The target is the antitoxin subunit of a toxin-antitoxin system from unclassified Ignavibacteria: MSKEIIAEKIDLILESISIIHERMSKINSADQFVSSPFGIMLLDSIVIRLQIIGEQTKGIDKLDKLLLPKFPSVEWNKIMRLRDLISHHYEDIDYEDIDYEIVFQICKNELPRLTNELQKIKLELRDT

The starting binder is a nanobody (VHH): QVQLVESGGGLVQAGGSLRLSCAASGFTRPIIGMHWYRQAPGKEREWVAAIFVILGRTHYADSVKGRFTISRDNAKNTVYLQMNSLKPEDTAVYYCNVAVDQDTEFFPEYWGQGTQVTVSA

Backbone model:
């Protein structure tokens, strides 16, 4: 039961990363997020999916508190805080300096490692 | 059923102001962008302004910067275009456009029927 739900959450995260990768393929630099209406839509779509990733990761940790710490090459608290960042900024920030450069760096540098570790977790769930 | 209902168009003298509204309803996917476009007689439709729903950023075409302001009412899911210092060349049908996020590689867009703005000399 818990393993099946955790596997479904991992699949949602992996799907979200795949879509983020496709969005990122449309641009070459972080500044392109804010230089056109199309870039703004890419950024908005990526932010929604980063929120999904954070929420699903929290859900995994809630279901099995010992699982994610077994895979320490990902900073899991950072991933889970993506939701908190996005949720607080919707209501409290009329501030246009949300750091789209940090969004770009997360997508380029952190998500590939997250993908690799999630695939290892899926294999461990199958073997037990 | 998706609905986009525009209002606020009309006839105004040059230098005047109008405020356009677009109420969005019936969406089952997250709205990621709300836009205003316009089309003058004999011209192609052109983008005017955008508001980025998640991050709250706004962006404007150069021809309207400093004169037009896009804003959003989160509670009513309504976007506004405040148009100040209007010029005869702003005469056009103004269209609301809403883009939604989806699990595909492009963003579905929905269009209103448009509202006429006429600026007399």
């Amino acid at each position: 039961m818990s393993k099946e739900i955790i596997a479904e959450k991992i699949d949602l995260i992996l799907e979200s990363i795949s879509i983020i990768h496709e969005r990122m393929s449309k641009i070459n630099s972080a500044d392109q997020f804010v230089s056109s209406p199309f870039g703004i839509m890419l950024l908005d779509s990526i932010v929604i999916r980063l929120q999904i990733i954070g929420e699903q990761t929290k859900g995994i940790d809630k279901l099995d508190k010992l699982l994610l710490p077994k895979f320490p090459s990902v900073e899991w608290n950072k991933i889970m805080r993506l939701r908190d960042l996005i949720s607080h900024h919707y209501e409290d920030i009329d501030y246009e300096d949300i750091d789209y450069e940090i969004v770009f760096q997360i997508c380029k540098n952190e998500l590939p490692r997250l993908t690799n570790e999630l695939q290892k977790i899926k294999l461990e769930l199958r073997d037990t | 059923q998706v609905q986009l209902v525009e209002s606020g168009g009309g006839l105004v003298q040059a230098g005047g102001s109008l405020r356009l509204s677009c109420a969005a309803s019936g969406f089952t996917r997250p709205i990621i962008g709300m836009h205003w476009y316009r089309q003058a007689p004999g011209k192609e439709r052109e983008w005017v302004a955008a508001i980025f729903v998640i991050l709250g950023r706004t962006h404007y075409a150069d021809s309207v910067k400093g004169r037009f302001t896009i804003s959003r009412d989160n509670a009513k899911n309504t976007v506004y275009l405040q148009m100040n210092s209007l010029k005869p060349e702003d005469t056009a049908v103004y269209y609301c456009n809403v883009a939604v996020d989806q699990d595909t590689e492009f963003f579905p867009e929905y269009w209103g029927q448009g509202t006429q703005v006429t600026v007399s000399a």

The site is a helical surface of the target. It mixes hydrophobic residues (Ile40, Met41, Val47, Ile48) with basic ones (Arg23, Arg49) and acidic ones (Asp44, Glu96, Asp97, Asp99). Numbering runs sequentially along each chain and follows no antibody scheme. Nothing here is measured: both structures and outcomes are computed predictions. Each trial mutates the incumbent, the best design so far.

## Trial 1

Binder Ile54 goes to Phe and Thr58 to Tyr in CDR2, and Asp101 to Thr in CDR3. The starting design has no reliable placement on the target, so the old contacts are unknown. These mutations are predicted to be detrimental to binding. The variant's placement is also uncertain, and it is dropped.

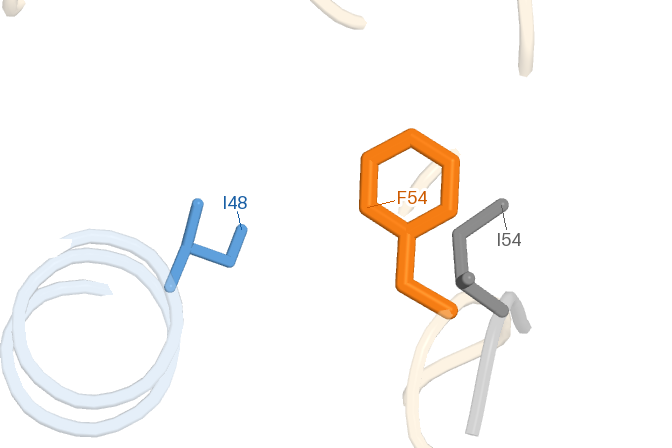
Ile54 to Phe near target Ile48, with the old binder laid onto the new pose, the old side chain gray, the new one orange and the target blue. The close-ups each come from a single predicted structure, whose polar contacts are dashed; the text goes by what most predictions agree on, which may be fewer bonds.

## Trial 2

In CDR3, Glu105 goes to Gly and Phe107 to Tyr. Carrying both, the nanobody is predicted to be a weaker binder than the incumbent. Neither design docks convincingly, so contacts offer no explanation.

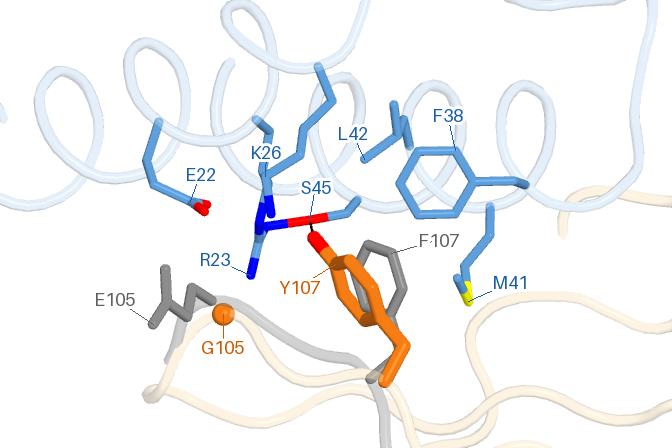
Glu105 to Gly and Phe107 to Tyr, with target Arg23, Phe38 and Met41.

## Trial 3

Ile54 goes to Leu in CDR2 and Gln102 to Leu in CDR3. This variant is computed to bind worse. The added hydrophobicity brings no settled binding mode.

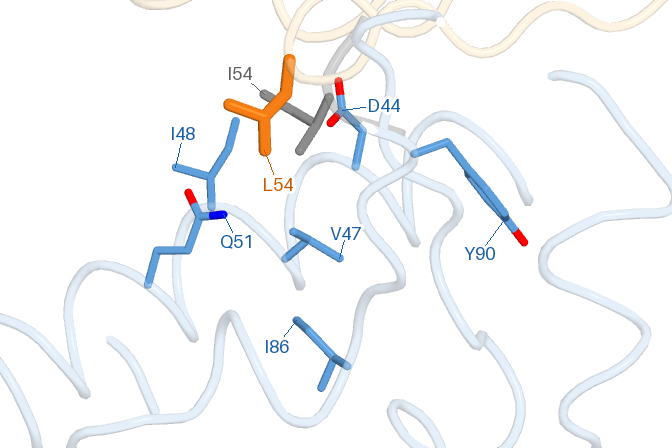
Ile54 to Leu, with target Val47, Ile48 and Gln51.

## Trial 4

Leu55 to Arg in CDR2 and Phe107 to Lys in CDR3 replace hydrophobic side chains with positive charges. The pair is predicted to harm binding. The pose remains too uncertain to suggest why.

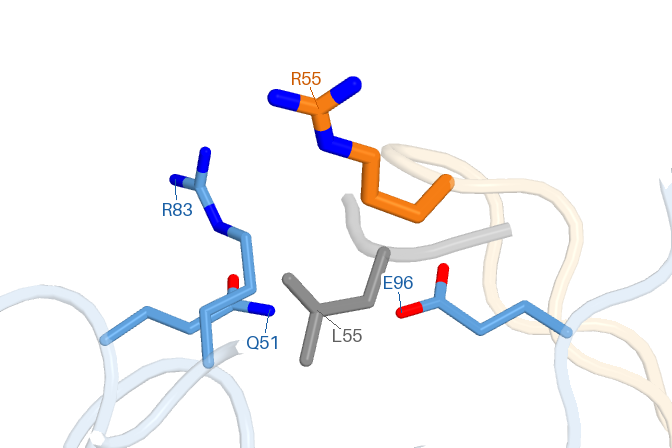
Leu55 to Arg near target Gln51, Arg83 and Glu96, with the old binder laid onto the new pose.

## Trial 5

In CDR3, Ala99 goes to Glu and Asp101 to Ile, moving a negative charge along the loop. The result is expected to be a weaker binder. It has no dependable pose, and the starting design remains the incumbent.

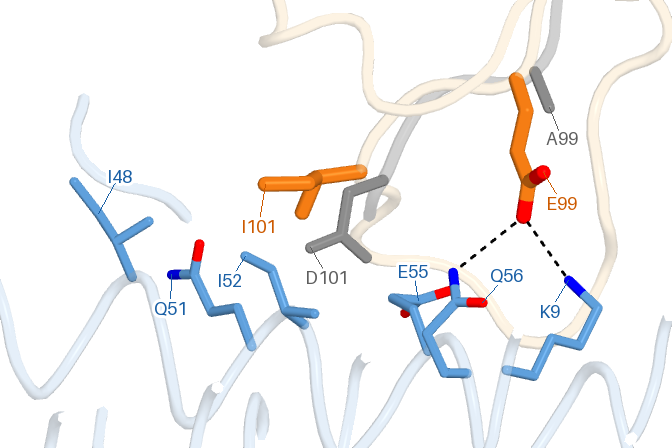
Ala99 to Glu and Asp101 to Ile near target Ile48, Ile52 and Glu55, with the old binder laid onto the new pose.

## Trial 6

Ile32 goes to Leu in CDR1 and Phe52 to Asn in CDR2. This variant is predicted to bind far better and becomes the incumbent.

A well-defined pose appears. Binder Leu32 rests against target Met41, Asp44 and Ser45, while binder Asn52 hydrogen-bonds to target Asp44 and the backbone of target Ile40. A small amide plausibly satisfies polar groups that a phenyl ring cannot, though neither mutation can be credited alone.

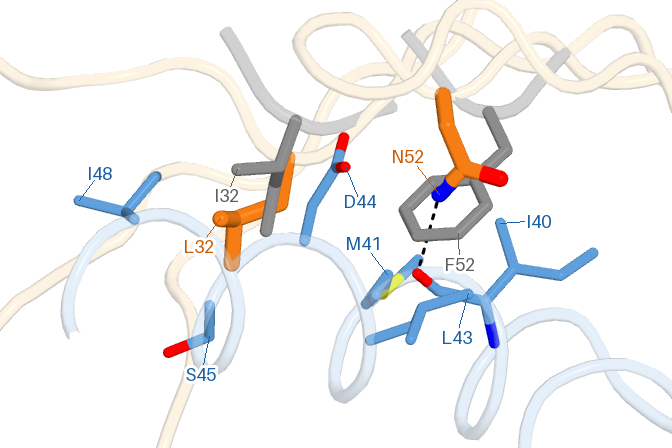
Ile32 to Leu and Phe52 to Asn, with target Ile40, Met41, Asp44 and Ser45.

## Trial 7

In CDR2, Leu55 goes to Val and Arg57 to Asn. The leucine touches target Leu43, Val47 and Ile86. The arginine forms salt bridges with target Asp97 and Asp99, bonds to the Glu96 backbone and lies against Tyr100. Together the mutations are predicted to impair binding.

Both new residues contact target Ile98, and the valine's backbone bonds to target Asp44. That probably fails to repay the lost salt bridges and packing.

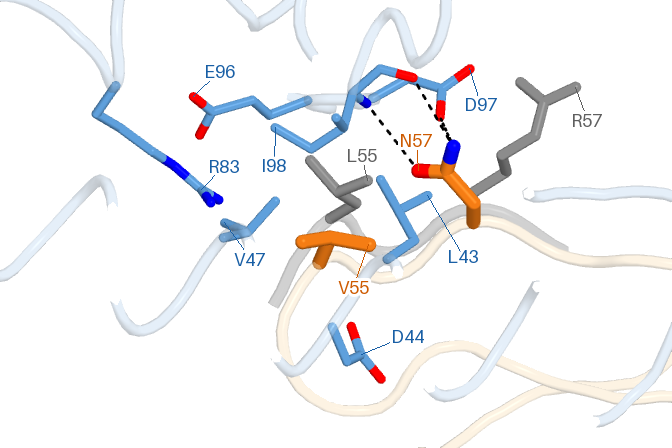
Leu55 to Val and Arg57 to Asn, with target Leu43, Val47, Asp97 and Ile98.

## Trial 8

Binder Asn52 goes to Asp and Asp101 to Thr. The asparagine bonds to target Ile40 and Asp44, while Asp101 pairs with target Arg23 and Arg49 and bonds to Ser45. With these mutations, the design is modelled as a far weaker binder.

The defined pose disappears. Asp52 would place a negative charge beside target Asp44, and Thr101 cannot form salt bridges. Either could be responsible.

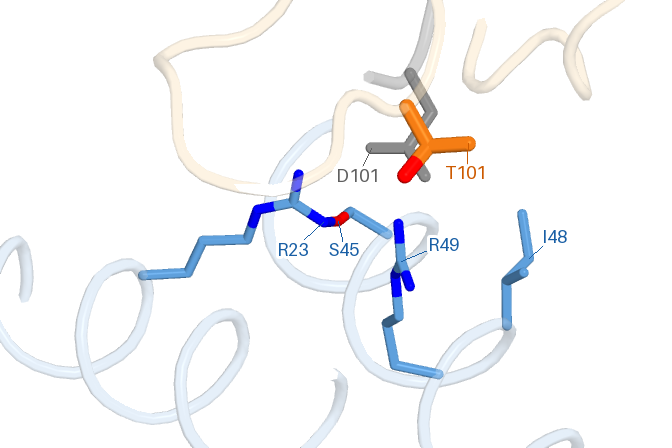
Asp101 to Thr, with target Arg23, Ser45 and Arg49.

## Trial 9

Binder Leu32, against target Met41, Asp44 and Ser45, goes to Trp. Binder Asp101, partner to the target arginines, goes to His. The variant is computed to bind far worse and has no reliable pose. The indole may be too bulky here, and histidine lacks the negative charge that suits arginine.

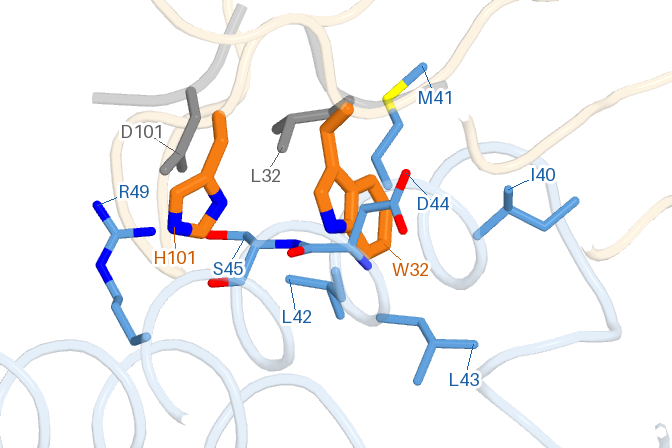
Leu32 to Trp and Asp101 to His near target Met41, Asp44 and Arg49, with the variant laid onto the earlier pose.

## Trial 10

Ile31 goes to Thr in CDR1, with Thr104 to Pro and Phe107 to Val in CDR3. Ile31 grazes target Asp44, the Thr104 backbone bonds to target Arg23, and Phe107 covers target Arg23, Phe38, Met41, Leu42 and Ser45. The set is predicted to benefit binding, and all three are carried forward.

Thr31 only brushes target Ile48, Pro104 skims target Arg23, and Val107 has no lasting contact. Elsewhere, framework Trp47 gains packing with target Ile40 and binder Val53 with target Asp44 and Ile48, while other contacts lapse. These changes do not clearly explain the gain.

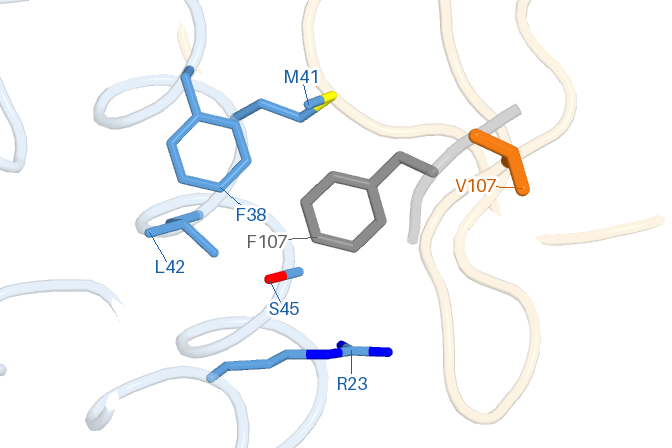
Phe107 to Val, with target Arg23, Phe38, Met41 and Leu42.

## Trial 11

Binder Leu55 goes to Ile, Asp101 to Asn and Glu105 to Asp. Leu55 touches target Leu43 and Val47, Asp101 bridges target Arg23 and Arg49, and Glu105 just reaches target Arg23. Carrying these, the nanobody is expected to be a far weaker binder than the incumbent.

Its placement becomes uncertain. Asn resembles Asp in shape but is neutral, so the lost charge at 101 is a likely cause, though it is not isolated.

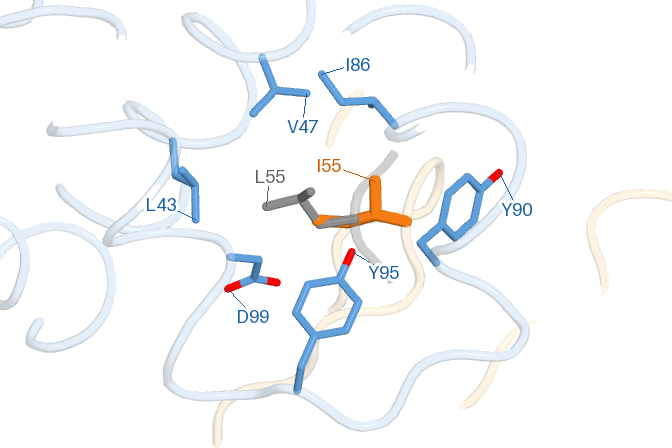
Leu55 to Ile near target Leu43, Val47 and Ile86, with the variant laid onto the earlier pose.

## Trial 12

In CDR2, Val53 goes to Ser and Leu55 to Val. Val53 sits against target Asp44 and Ile48, and Leu55 against target Leu43 and Val47. The variant is predicted to bind worse.

Ser53 keeps a backbone hydrogen bond to target Asp44 but loses the packing, and Val55 touches only target Ile98. The smaller side chains probably cover the hydrophobic helix face less well.

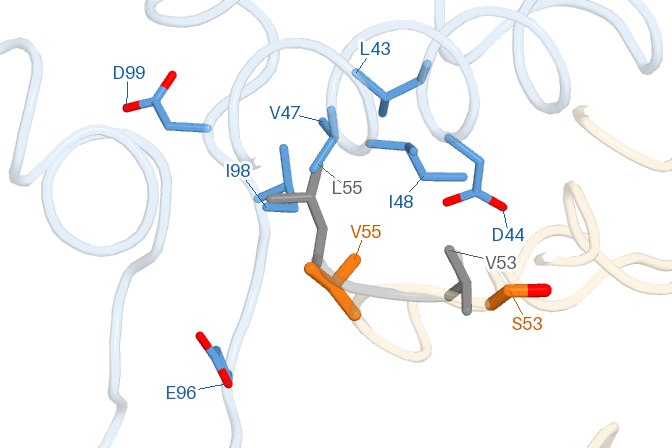
Val53 to Ser and Leu55 to Val, with target Leu43, Asp44, Val47 and Ile48.

## Trial 13

In CDR1, Pro30, which has no stable contact, goes to Phe. Binder Arg57, engaging target Glu96, Asp99 and Tyr100, goes to Asn. The pair is predicted to be neutral for binding, so the incumbent stays.

Phe30 lies on target Ile48, Arg49 and Ile52, and binder Arg29 gains a salt bridge to target Glu55. Asn57 contacts target Asp97 and Ile98 without a salt bridge, and binder Leu55 loses its packing. A gain in one loop may cancel a loss in the other.

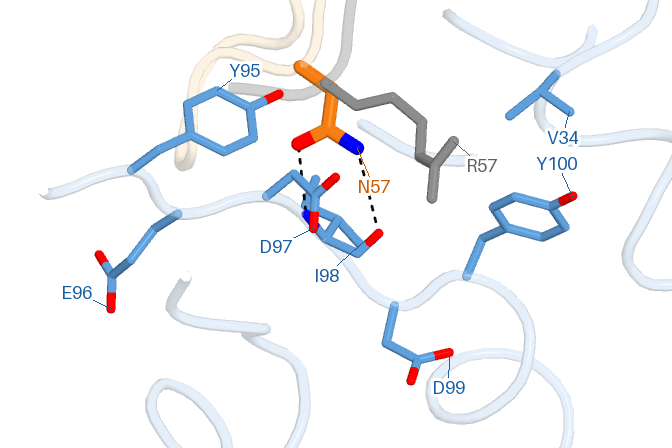
Arg57 to Asn, with target Glu96, Asp97, Ile98 and Asp99.

## Trial 14

Binder Ile54 goes to Trp, Arg57 to Phe and Asp101 to Thr. Ile54 touches target Val47, Ile48 and Gln51, while the other two hold salt bridges. So mutated, the design is computed to be a far weaker binder.

The pose shifts. Trp54 keeps only target Ile48, Phe57 lies against a patch including target Arg83 and Glu96, and Thr101 hardly reaches target Arg23. Binder Gly33 also loses its backbone bond to target Asp44. Aromatic bulk seems a poor substitute for charge pairing.

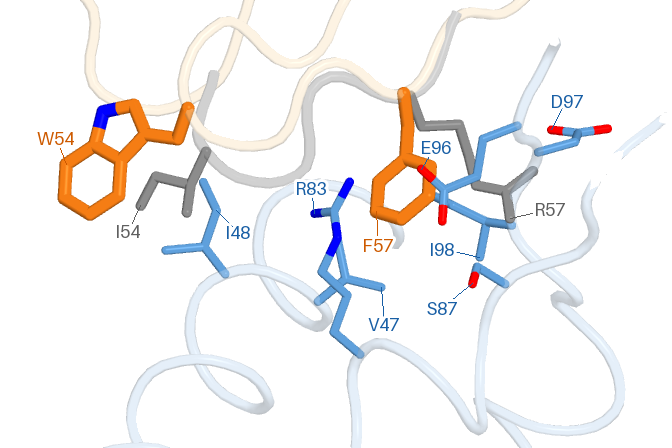
Ile54 to Trp and Arg57 to Phe near target Ile48, Arg83 and Glu96, with the old binder laid onto the new pose.

## Trial 15

Binder Leu32, on target Met41, Asp44 and Ser45, goes to His. Binder Arg57, at target Glu96, Asp99 and Tyr100, goes to Lys. This variant is predicted to bind far worse.

His32 keeps the same neighbours, but Lys57 only grazes target Glu96. Lysine may lack the reach and bonding geometry of arginine despite its charge, and a polar ring at 32 may add to the cost.

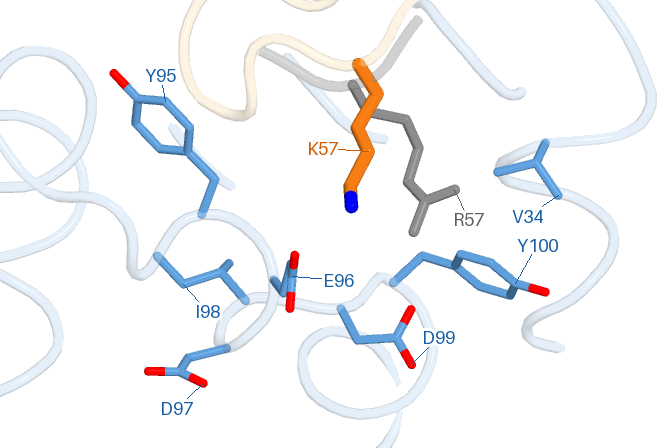
Arg57 to Lys, with target Glu96, Asp99 and Tyr100.

## Trial 16

Binder Pro30 goes to Phe and Val107 to Leu. Neither old residue touches the target consistently. The pair is predicted to improve binding, and both are carried forward.

Phe30 again covers target Ile48, Arg49 and Ile52, with binder Arg29 reaching target Ile52 and Glu55. Leu107 meets target Arg23 and Met41. Both mutations probably extend the interface, this time with binder Arg57 intact, though their shares cannot be separated.

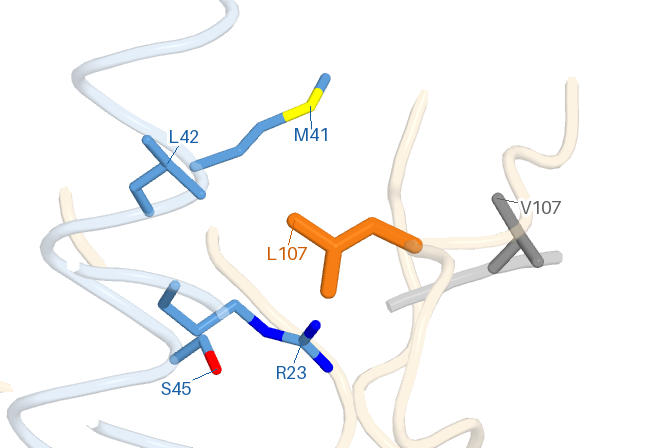
Val107 to Leu, with target Arg23, Met41, Leu42 and Ser45.

## Trial 17

Binder Phe30 returns to Pro, Leu107 returns to Phe, and Arg57 goes to Gly. Phe30 and Leu107 hold the contacts just described, and Arg57 pairs with target Asp97 and Asp99. Carrying these mutations, the nanobody is expected to be a weaker binder than the incumbent.

Phe107 adds contact with target Leu42 and Ser45, but binder Pro30 and Arg29 disengage and Gly57 only skims the target. The lost packing and salt bridges probably outweigh the additions.

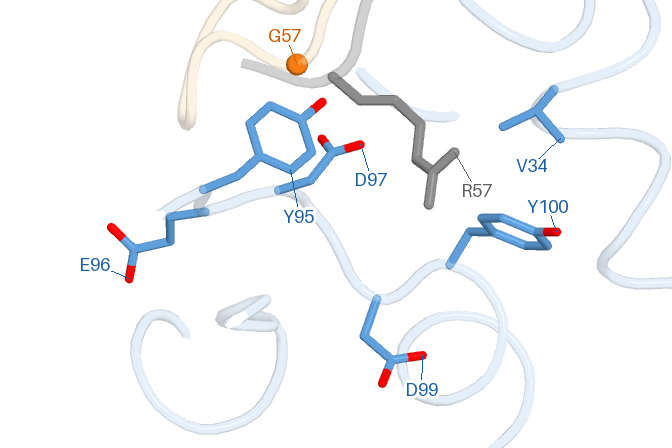
Arg57 to Gly, with target Tyr95, Asp97, Asp99 and Tyr100.

## The best design

The design from trial 16 is the best overall and is predicted to bind far better than the start. It carries Pro30 to Phe, Ile31 to Thr, Ile32 to Leu, Phe52 to Asn, Thr104 to Pro and Phe107 to Leu, and its interface is modelled with confidence.

Its sequence is: QVQLVESGGGLVQAGGSLRLSCAASGFTRFTLGMHWYRQAPGKEREWVAAINVILGRTHYADSVKGRFTISRDNAKNTVYLQMNSLKPEDTAVYYCNVAVDQDPEFLPEYWGQGTQVTVSA

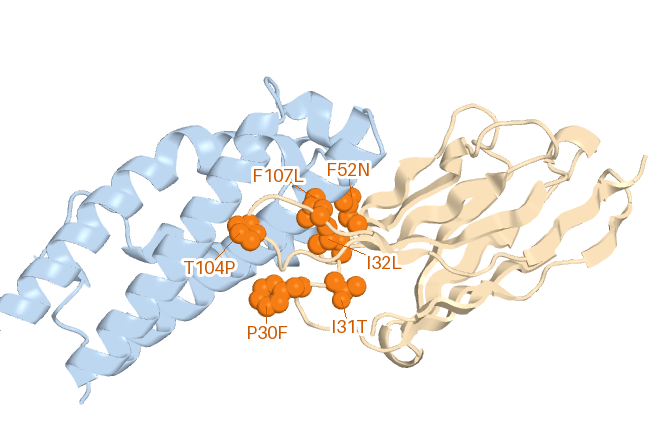
The final complex, with the target pale blue, the binder pale orange and the side chains that differ from the start as orange spheres.

## What this target wants

The predictions favor a polar anchor surrounded by hydrophobic packing. Binder Asn52 and the backbones of Gly33 and Val53 hydrogen-bond to target Asp44. Around them, the aliphatic binder residues Leu32, Val53, Ile54 and Leu55 cover target Met41, Leu43, Val47 and Ile48. Binder Phe30 and Leu107, favored as a pair, widen that footprint.

They also favor matched charges on the flanks: binder Asp101 facing target Arg23 and Arg49, and binder Arg57 facing target Asp97 and Asp99. Every variant lacking Asp101 is predicted to bind worse, and none lacking Arg57 improves.

The predictions disfavor an acid at binder position 52, Trp or His at 32, and smaller side chains at 53 and 55. Even swaps that look conservative, such as Asp101 to Asn and Arg57 to Lys, appear in variants with large predicted losses. Every trial combines mutations, so each single-position preference remains an inference.